# Nanobody mutations against a DUF721 domain-containing protein

The target is a DUF721 domain-containing protein from Spirochaetia.

Target sequence: MKDKKPRLCKEGEPLEGRKVLDFVLRSLDIRTDNPKAAIGFEWQKIIGNRLYPHVKIVEIKGTTLVLRADHPSWAQIALMQQKKILALITKKYPSLGIKSIQMLSS

Starting nanobody, numbered sequentially along the chain: QVQLVESGGGLVQAGGSLRLSCAASGSISNILLEGWYRQAPGKQRELVAAISRRGNIAYADSVKGRFTLSRDNAKNTVYLQMNSLKPEDTAVYYCNVRAFFQYWGQGTQVTVSS

This is the structural model for those sequences.
């Protein structure tokens, strides 16, 4: 069952929970059917395990993905990876039309 | 600010039943999943059951056949019917909605006495 679907569960989710999530999501179509929810759900995979606890999506404003870091050092690290993050988002969620990242200073 | 509000928890004898409800205080757009997690003392929070917007439902193996998840779209409410309850089901139960943001309820205590 789960072996035909992408792994949407993040590292640290117990194995049983990952099986349940994979089953109910069943399809790669979430990016087509509900791209806003998909990018939120997959954020950990996009931003990486190191940044995920510290860099949150705030909103999508036009073609800009607005992020917030909990500390300026994490904001700097995320911005250093900005081109990689945008390339991944553009590839996986083209319908969102995201072209840039705005990092909010806290 | 949207809040998830759980109700229906409490104390019940083994073999009994409870029905948990979860309602959102406002609109949540772009819902992917709705469901329930639980956390027993000293254990990690674990997924109990989830339903997708396409209507696919799945359960953790430990509750399959005993628990039923359903959604009332008119009331924007998700229900967890828990039958044949066991002491092992004792936990705080959390409502969860995964959308653009992830939303959690405050939790409701379920205690199953032997």
């Amino acid at each position: 069952m789960k072996d035909k679907k992408p792994r949407l569960c993040k590292e640290g989710e117990p194995l049983e929970g990952r099986k349940v999530l994979d089953f109910v999501l069943r399809s790669l179509d979430i990016r087509t059917d509900n791209p806003k929810a998909a990018i939120g759900f997959e954020w950990q995979k996009i931003i990486g395990n190191r940044l995920y606890p510290h860099v949150k999506i705030v909103e999508i404003k036009g073609t800009t993905l607005v992020l917030r870091a909990d500390h300026p050092s994490w904001a700097q690290i995320a911005l250093m990876q900005q081109k990689k993050i945008l390339a991944l988002i553009t590839k996986k969620y083209p319908s969102l039309g995201i072209k840039s990242i705005q990092m909010l200073s806290s | 600010q949207v809040q998830l509000v759980e109700s229906g928890g409490g104390l019940v004898q083994a073999g009994g039943s409870l029905r948990l409800s979860c309602a959102a205080s406002g609109s949540i757009s772009n819902i992917l999943l709705e469901g329930w997690y639980r956390q027993a003392p000293g254990k990690q929070r674990e997924l109990v059951a989830a339903i997708s917007r396409r209507g696919n439902i799945a359960y953790a193996d430990s509750v399959k056949g005993r628990f039923t998840l359903s959604r009332d779209n008119a009331k924007n409410t998700v229900y967890l019917q828990m039958n044949s309850l066991k002491p092992e089901d004792t936990a705080v139960y959390y409502c969860n909605v995964r959308a653009f943001f992830q939303y959690w309820g405050q939790g409701t205590q379920v205690t199953v006495s032997s």

All structures and binding outcomes here are computational predictions, and none has been measured.

## Leu32Phe/Gln102Glu

The binder's CDR1 gains an aromatic ring and its CDR3 a negative charge. The starting design has no reliable placement on the target, so the old residues' contacts are unknown. The variant ranks lower. It also lacks a dependable pose, and the start remains the running best.

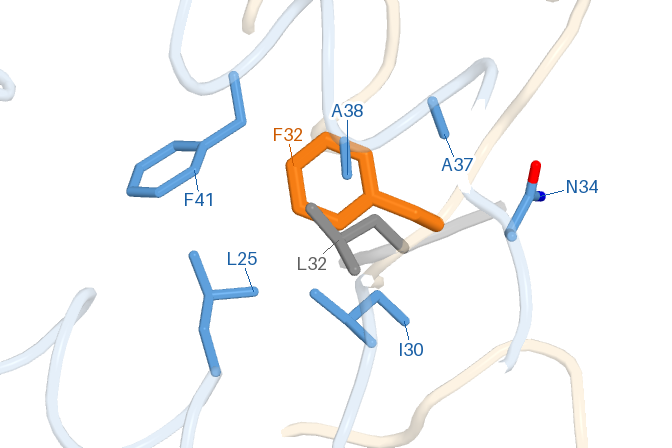
Leu32Phe near target Ile30, Asn34 and Ala37, with the old side chain gray, the new one orange and target residues blue. Each close-up shows one of several predicted models, with close polar atoms joined by dashes; a bond that most other predictions lack is treated as absent in the text.

## Ala99Gly/Phe100Ile

Two adjacent CDR3 residues, neither with known partners, lose a methyl group and a ring. The pair is disfavored by the calculation. Docking remains uncertain, so contacts cannot explain the result.

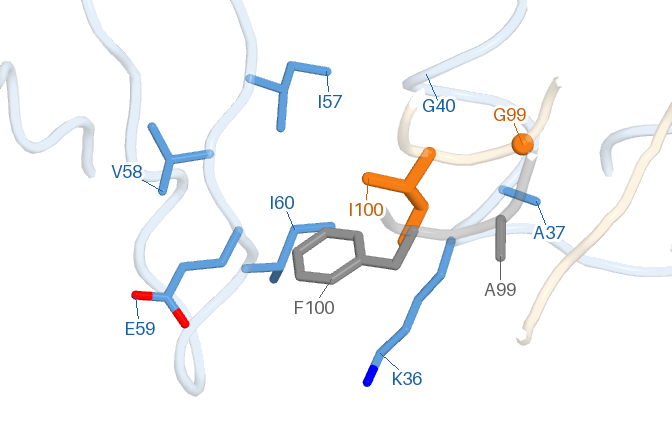
Ala99Gly/Phe100Ile with target Lys36, Gly40, Ile57 and Ile60.

## Ala50Val/Phe101Ile

Branched aliphatic side chains replace Ala50 in CDR2 and Phe101 in CDR3, whose contacts are likewise undefined. This is predicted to weaken binding. No trustworthy pose emerges, and the two effects cannot be separated.

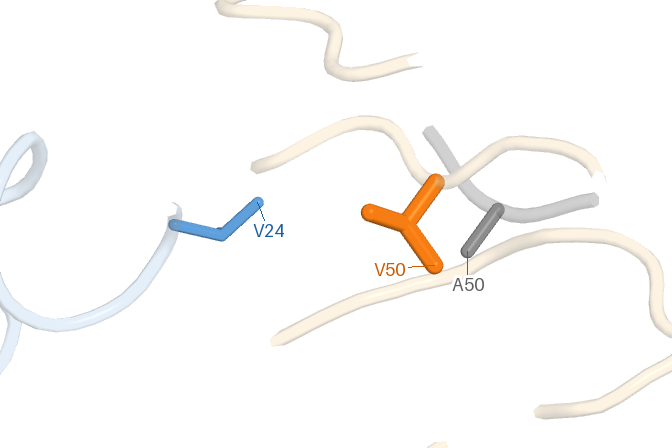
Ala50Val beside target Val24.

## Ser52Asn

In CDR2, Ser52, which has no assigned partner, trades its hydroxyl for a larger amide. The variant ranks below the start. Its placement is too uncertain to suggest why.

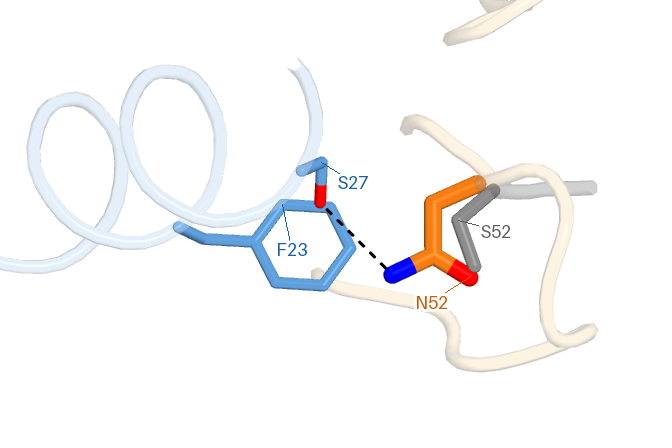
Ser52Asn near target Phe23 and Ser27, with the old binder laid onto the new pose.

## Tyr59Pro/Arg98Phe

Proline replaces Tyr59 in CDR2, and phenylalanine replaces the charged Arg98 in CDR3. Neither original residue has defined contacts. The combination is favored by the calculation and becomes the running best.

A credible pose now appears, with Phe98 against target Leu21 and Phe41, while Pro59 makes no consistent contact. These helical target residues offer a hydrophobic surface that plausibly suits a phenyl ring better than a charged group. Proline could still contribute by shaping the binder, so the credit belongs to the pair.

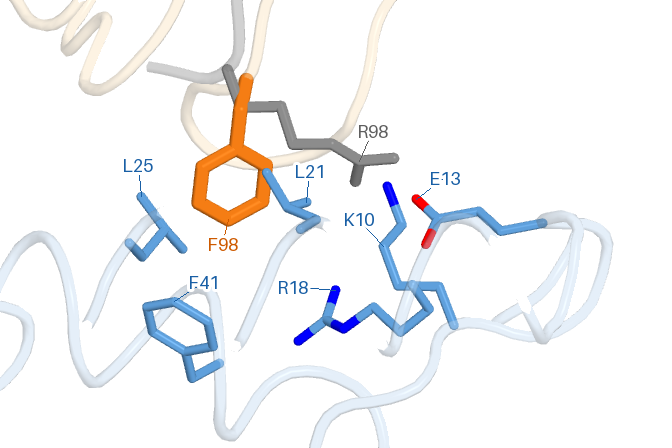
Arg98Phe with target Leu21, Leu25 and Phe41.

## Leu32Ile/Phe101Trp

In the running best, Leu32 only grazes target Ile30, and Phe101 rests on target Lys56. Replacing them with an isomer and a larger ring is predicted to be tolerated, with no clear gain, and the pair is not kept. In a shifted pose, Ile32 meets target Ala37 and Trp101 reaches target Tyr52 as well as Lys56. Added contact evidently need not improve a design.

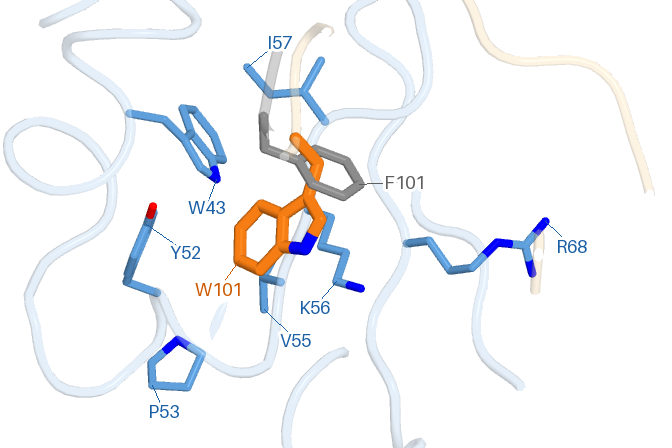
Phe101Trp with target Tyr52 and Lys56.

## Gln102Glu

The binder's Gln102 hydrogen-bonds to target Glu13 and lies against both it and target Leu21. Turning the amide into a carboxylate is predicted to diminish binding. The pose becomes unreliable, probably because glutamate cannot donate a hydrogen bond and puts a negative charge beside another.

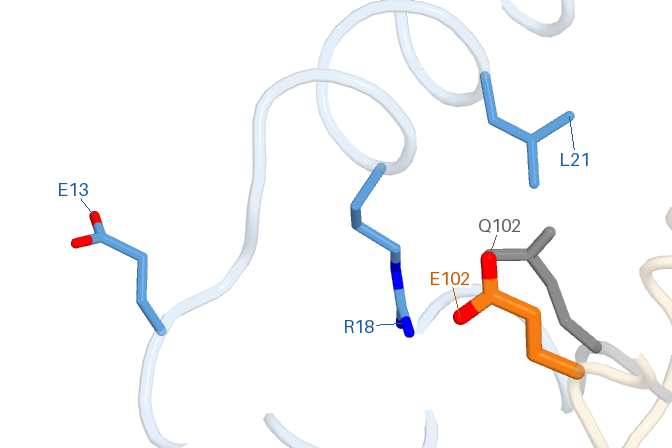
Gln102Glu with target Glu13, Arg18 and Leu21.

## Gln102Leu

The same glutamine, with its hydrogen bond to target Glu13, now becomes nonpolar. This variant ranks lower and cannot be placed with confidence. Leucine brings no charge, so repulsion alone cannot explain both substitutions. The amide itself seems useful in this pose, and Gln102 stays.

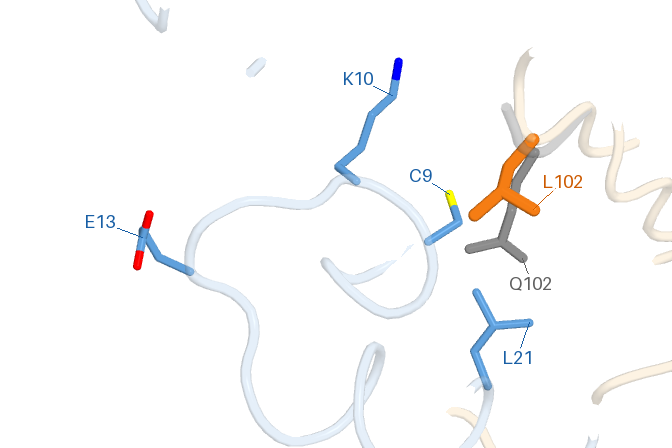
Gln102Leu with target Glu13 and Leu21.

## Ser52Lys

The small Ser52, which sits against target Ile30, gives way to a long, positively charged side chain. The mutation is predicted to be damaging. No dependable pose remains, perhaps because lysine is too bulky and too costly to desolvate beside a hydrophobic residue.

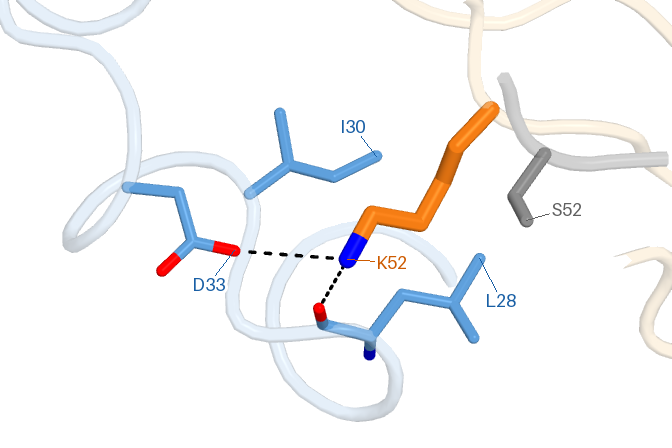
Ser52Lys with target Leu28, Ile30 and Asp33.

## Leu32Phe

Leu32, still just brushing target Ile30, becomes phenylalanine, this time alone and on the Pro59/Phe98 background. The change is predicted to strengthen binding and is carried forward.

Phe32 lies against target Asn34, Lys36 and Ala37, and the pose moves. The binder's Asn30 gains a hydrogen bond to the backbone of target Ile60, and its Arg54 gains packing and a salt bridge with target Asp33, while Ser52 leaves target Ile30. The broad ring seems to seat the binder so that polar partners can meet. Its earlier pairing with Gln102Glu, on the starting design, gave no sign of this benefit.

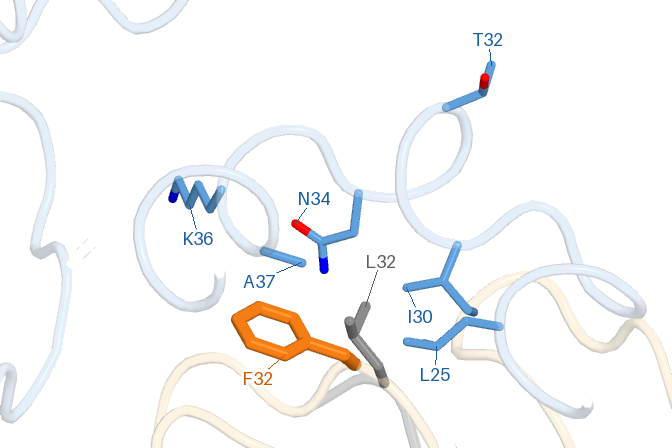
Leu32Phe with target Ile30, Asn34, Lys36 and Ala37.

## Asn30Arg/Phe98Leu

Asn30 in CDR1 touches target Glu59 and bonds to the backbone of target Ile60, while Phe98 covers target Leu21 and Phe41. Replacing both is strongly disfavored by the calculation. The complex loses its defined arrangement. Arginine may be too long for the backbone bond and leucine too small for the hydrophobic patch, but either could dominate.

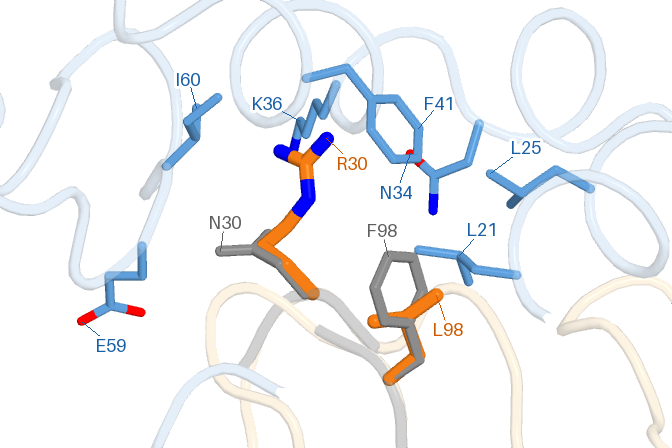
Asn30Arg/Phe98Leu laid onto the earlier design's pose, with target Leu21, Phe41, Glu59 and Ile60.

## Ala58Phe

Ala58 in CDR2 touches target Leu28. Enlarging it to phenylalanine leaves the ranking about level, and alanine is retained. The ring finds no steady partner, the pose shifts, and the binder's Leu33 and Leu47 lose target Val24. The extra bulk appears to be accommodated without being put to use.

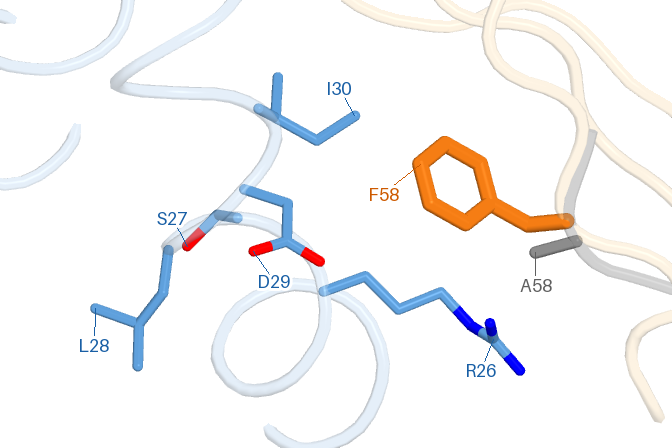
Ala58Phe near target Ser27, Leu28 and Asp29.

## Phe32Leu/Tyr103Phe

Phe32, lying on target Asn34, Lys36 and Ala37, reverts to leucine, and Tyr103 in CDR3, against target Gly12, loses its hydroxyl. The variant ranks far lower. It has no credible pose. Losing the ring at 32 is the likelier cause, given its benefit alone, though the hydroxyl's role is not isolated.

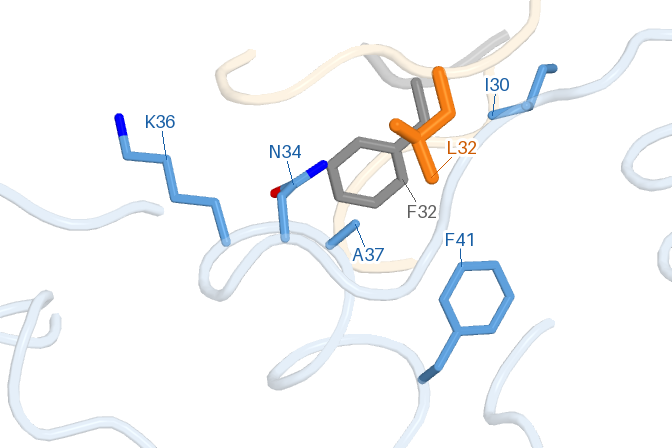
Phe32Leu with target Asn34, Lys36 and Ala37.

## Phe32Thr

Small, polar threonine replaces the ring that spans target Asn34, Lys36 and Ala37. This single mutation is predicted to weaken binding sharply. The binder no longer docks reliably, which suggests that Phe32 is an anchor whose surface a short side chain cannot replace.

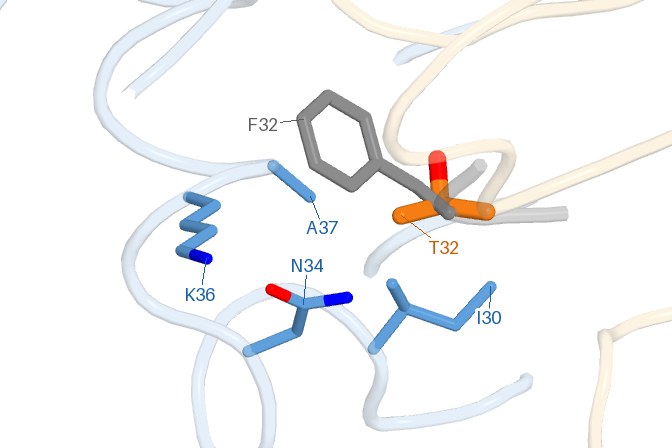
Phe32Thr with target Ile30, Asn34, Lys36 and Ala37.

## Phe100Leu

Phe100 bridges the target's helical Gly40 and its strand residues Ile57, Glu59 and Ile60. Leucine here is predicted to diminish binding, so the ring stays.

Leu100 keeps the strand contacts but exchanges target Gly40 for Lys36. As the pose shifts, Leu33 gains target Leu25, and Phe101 gains target Trp43 and Tyr52. However, Asn30 loses its backbone hydrogen bond, Ser29 its packing on target Glu59, and Arg54 its packing on target Asp33. A flat ring may fit better over glycine and keep the other loops aligned.

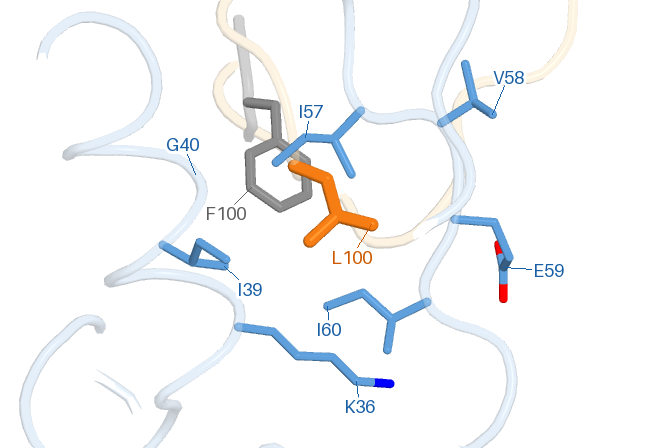
Phe100Leu with target Lys36, Gly40, Ile57, Glu59 and Ile60.

## Ala58Tyr/Tyr103Ile

Ala58 contacts target Leu28, and Tyr103 contacts target Gly12. The double replacement is predicted to be tolerated, leaving the running best unchanged. Tyr58 still meets target Leu28, Ile103 has no consistent partner, and Leu33 loses target Val24. Neither mutated position appears to demand one particular side chain, although opposing effects could cancel.

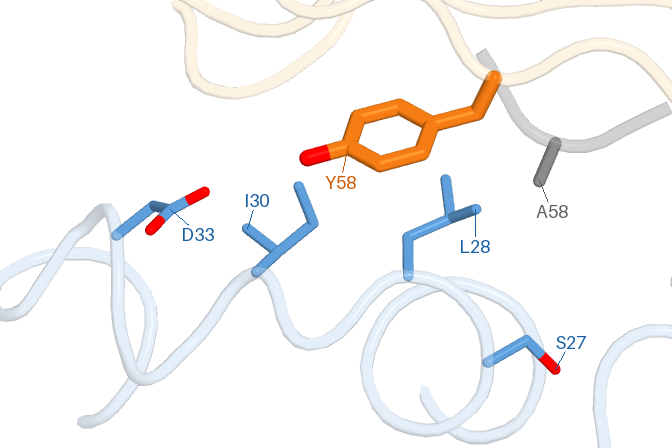
Ala58Tyr with target Ser27, Leu28 and Ile30.

## Phe32Leu/Leu33Glu

Leucine replaces the ring on target Asn34, Lys36 and Ala37, while neighboring Leu33, which touches target Val24, becomes acidic. The pair is predicted to be highly damaging. No reliable pose survives. A carboxylate probably suits valine poorly, but losing Phe32 could account for the drop by itself.

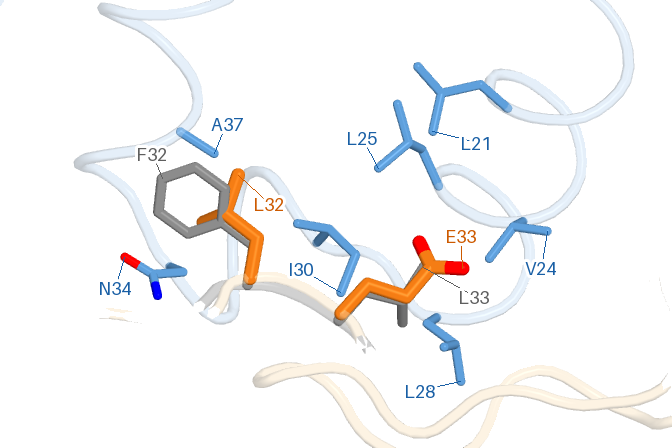
Phe32Leu/Leu33Glu laid onto the earlier design's pose, with target Val24, Asn34 and Ala37.

## Phe101Gln

Phe101, which in the current pose rests on target Gly12, becomes a flexible amide. The mutation is predicted to boost binding and joins the running best.

Gln101 lies along target Lys56 and hydrogen-bonds to the backbone of target Ile57. The pose adjusts, bringing Phe98 onto target Gly40, Phe100 onto target Lys36 and Gln102 onto target Leu21, while Ser29 gives up its hydrogen bond and packing with target Glu59. An amide can satisfy exposed strand backbone as a phenyl ring cannot, which probably helps CDR3 settle closer.

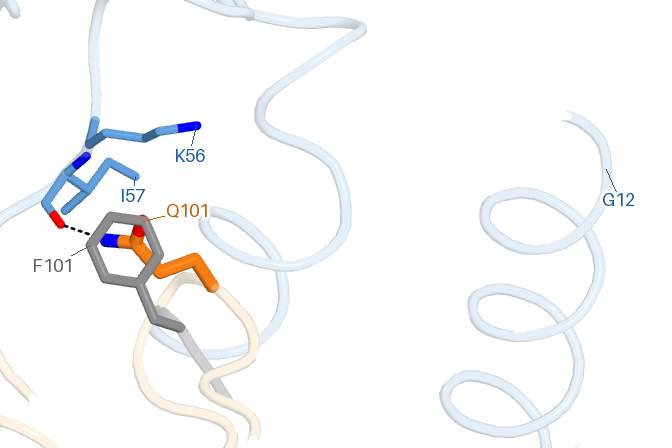
Phe101Gln with target Gly12, Lys56 and Ile57.

## Ile28Thr/Ile57Thr

Two binder isoleucines become threonine: Ile28 in CDR1, with no steady contact, and Ile57 in CDR2, which only skims target Leu28. The pair is predicted to be advantageous and is kept. Thr28 still has no regular partner and Thr57 retains the same marginal touch, so the contacts do not explain the gain.

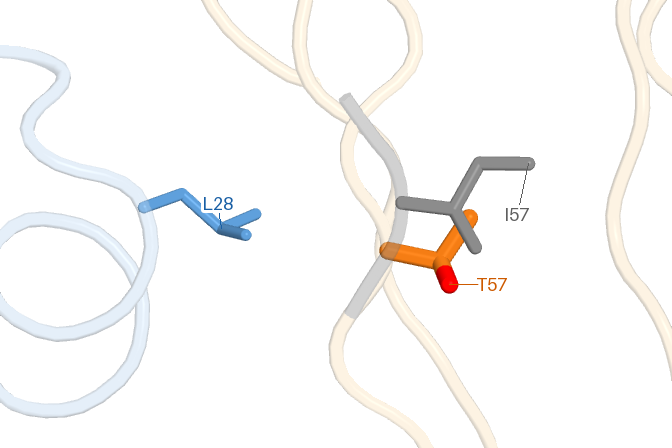
Binder Ile57Thr beside target Leu28.

## The resulting design and what the target wants

The overall best carries Ile28Thr/Leu32Phe/Ile57Thr/Tyr59Pro/Arg98Phe/Phe101Gln. It ranks far higher than the start, and its interface is predicted with moderate confidence.

Final sequence: QVQLVESGGGLVQAGGSLRLSCAASGSTSNIFLEGWYRQAPGKQRELVAAISRRGNTAPADSVKGRFTLSRDNAKNTVYLQMNSLKPEDTAVYYCNVFAFQQYWGQGTQVTVSS

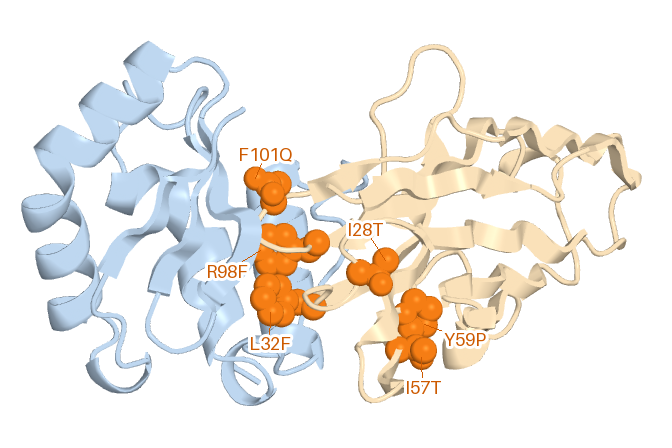
The whole final complex, with the target pale blue, the binder pale orange and side chains that differ from the start as orange spheres.

The predictions favor three aromatic anchors on the binder. Phe98 covers target Leu21, Leu25, Ala37, Gly40 and Phe41. Phe32 lies across target Asn34, Lys36 and Ala37, and Phe100 links target Lys36 and Gly40 to the strand bearing Ile57, Glu59 and Ile60. Single mutations support the rings at 32 and 100, whereas the evidence at 98 comes from paired changes.

Around these, the models favor well-matched polar groups: Gln101 for the backbone of target Ile57, Arg54 for target Asp33, and glutamine over glutamate or leucine at 102. The binder's Leu33 and framework Tyr37 and Leu47 cover the hydrophobic patch at target Val20 and Val24, while Ser52 and Ala58 meet target Leu28.

The calculations argue against shrinking the aromatic anchors, placing asparagine or lysine at 52 and, less certainly, introducing charge at binder positions 30 or 33. Larger rings at 58 or 101 bring no predicted gain in the variants tried, and at 101 a hydrogen-bonding amide is preferred.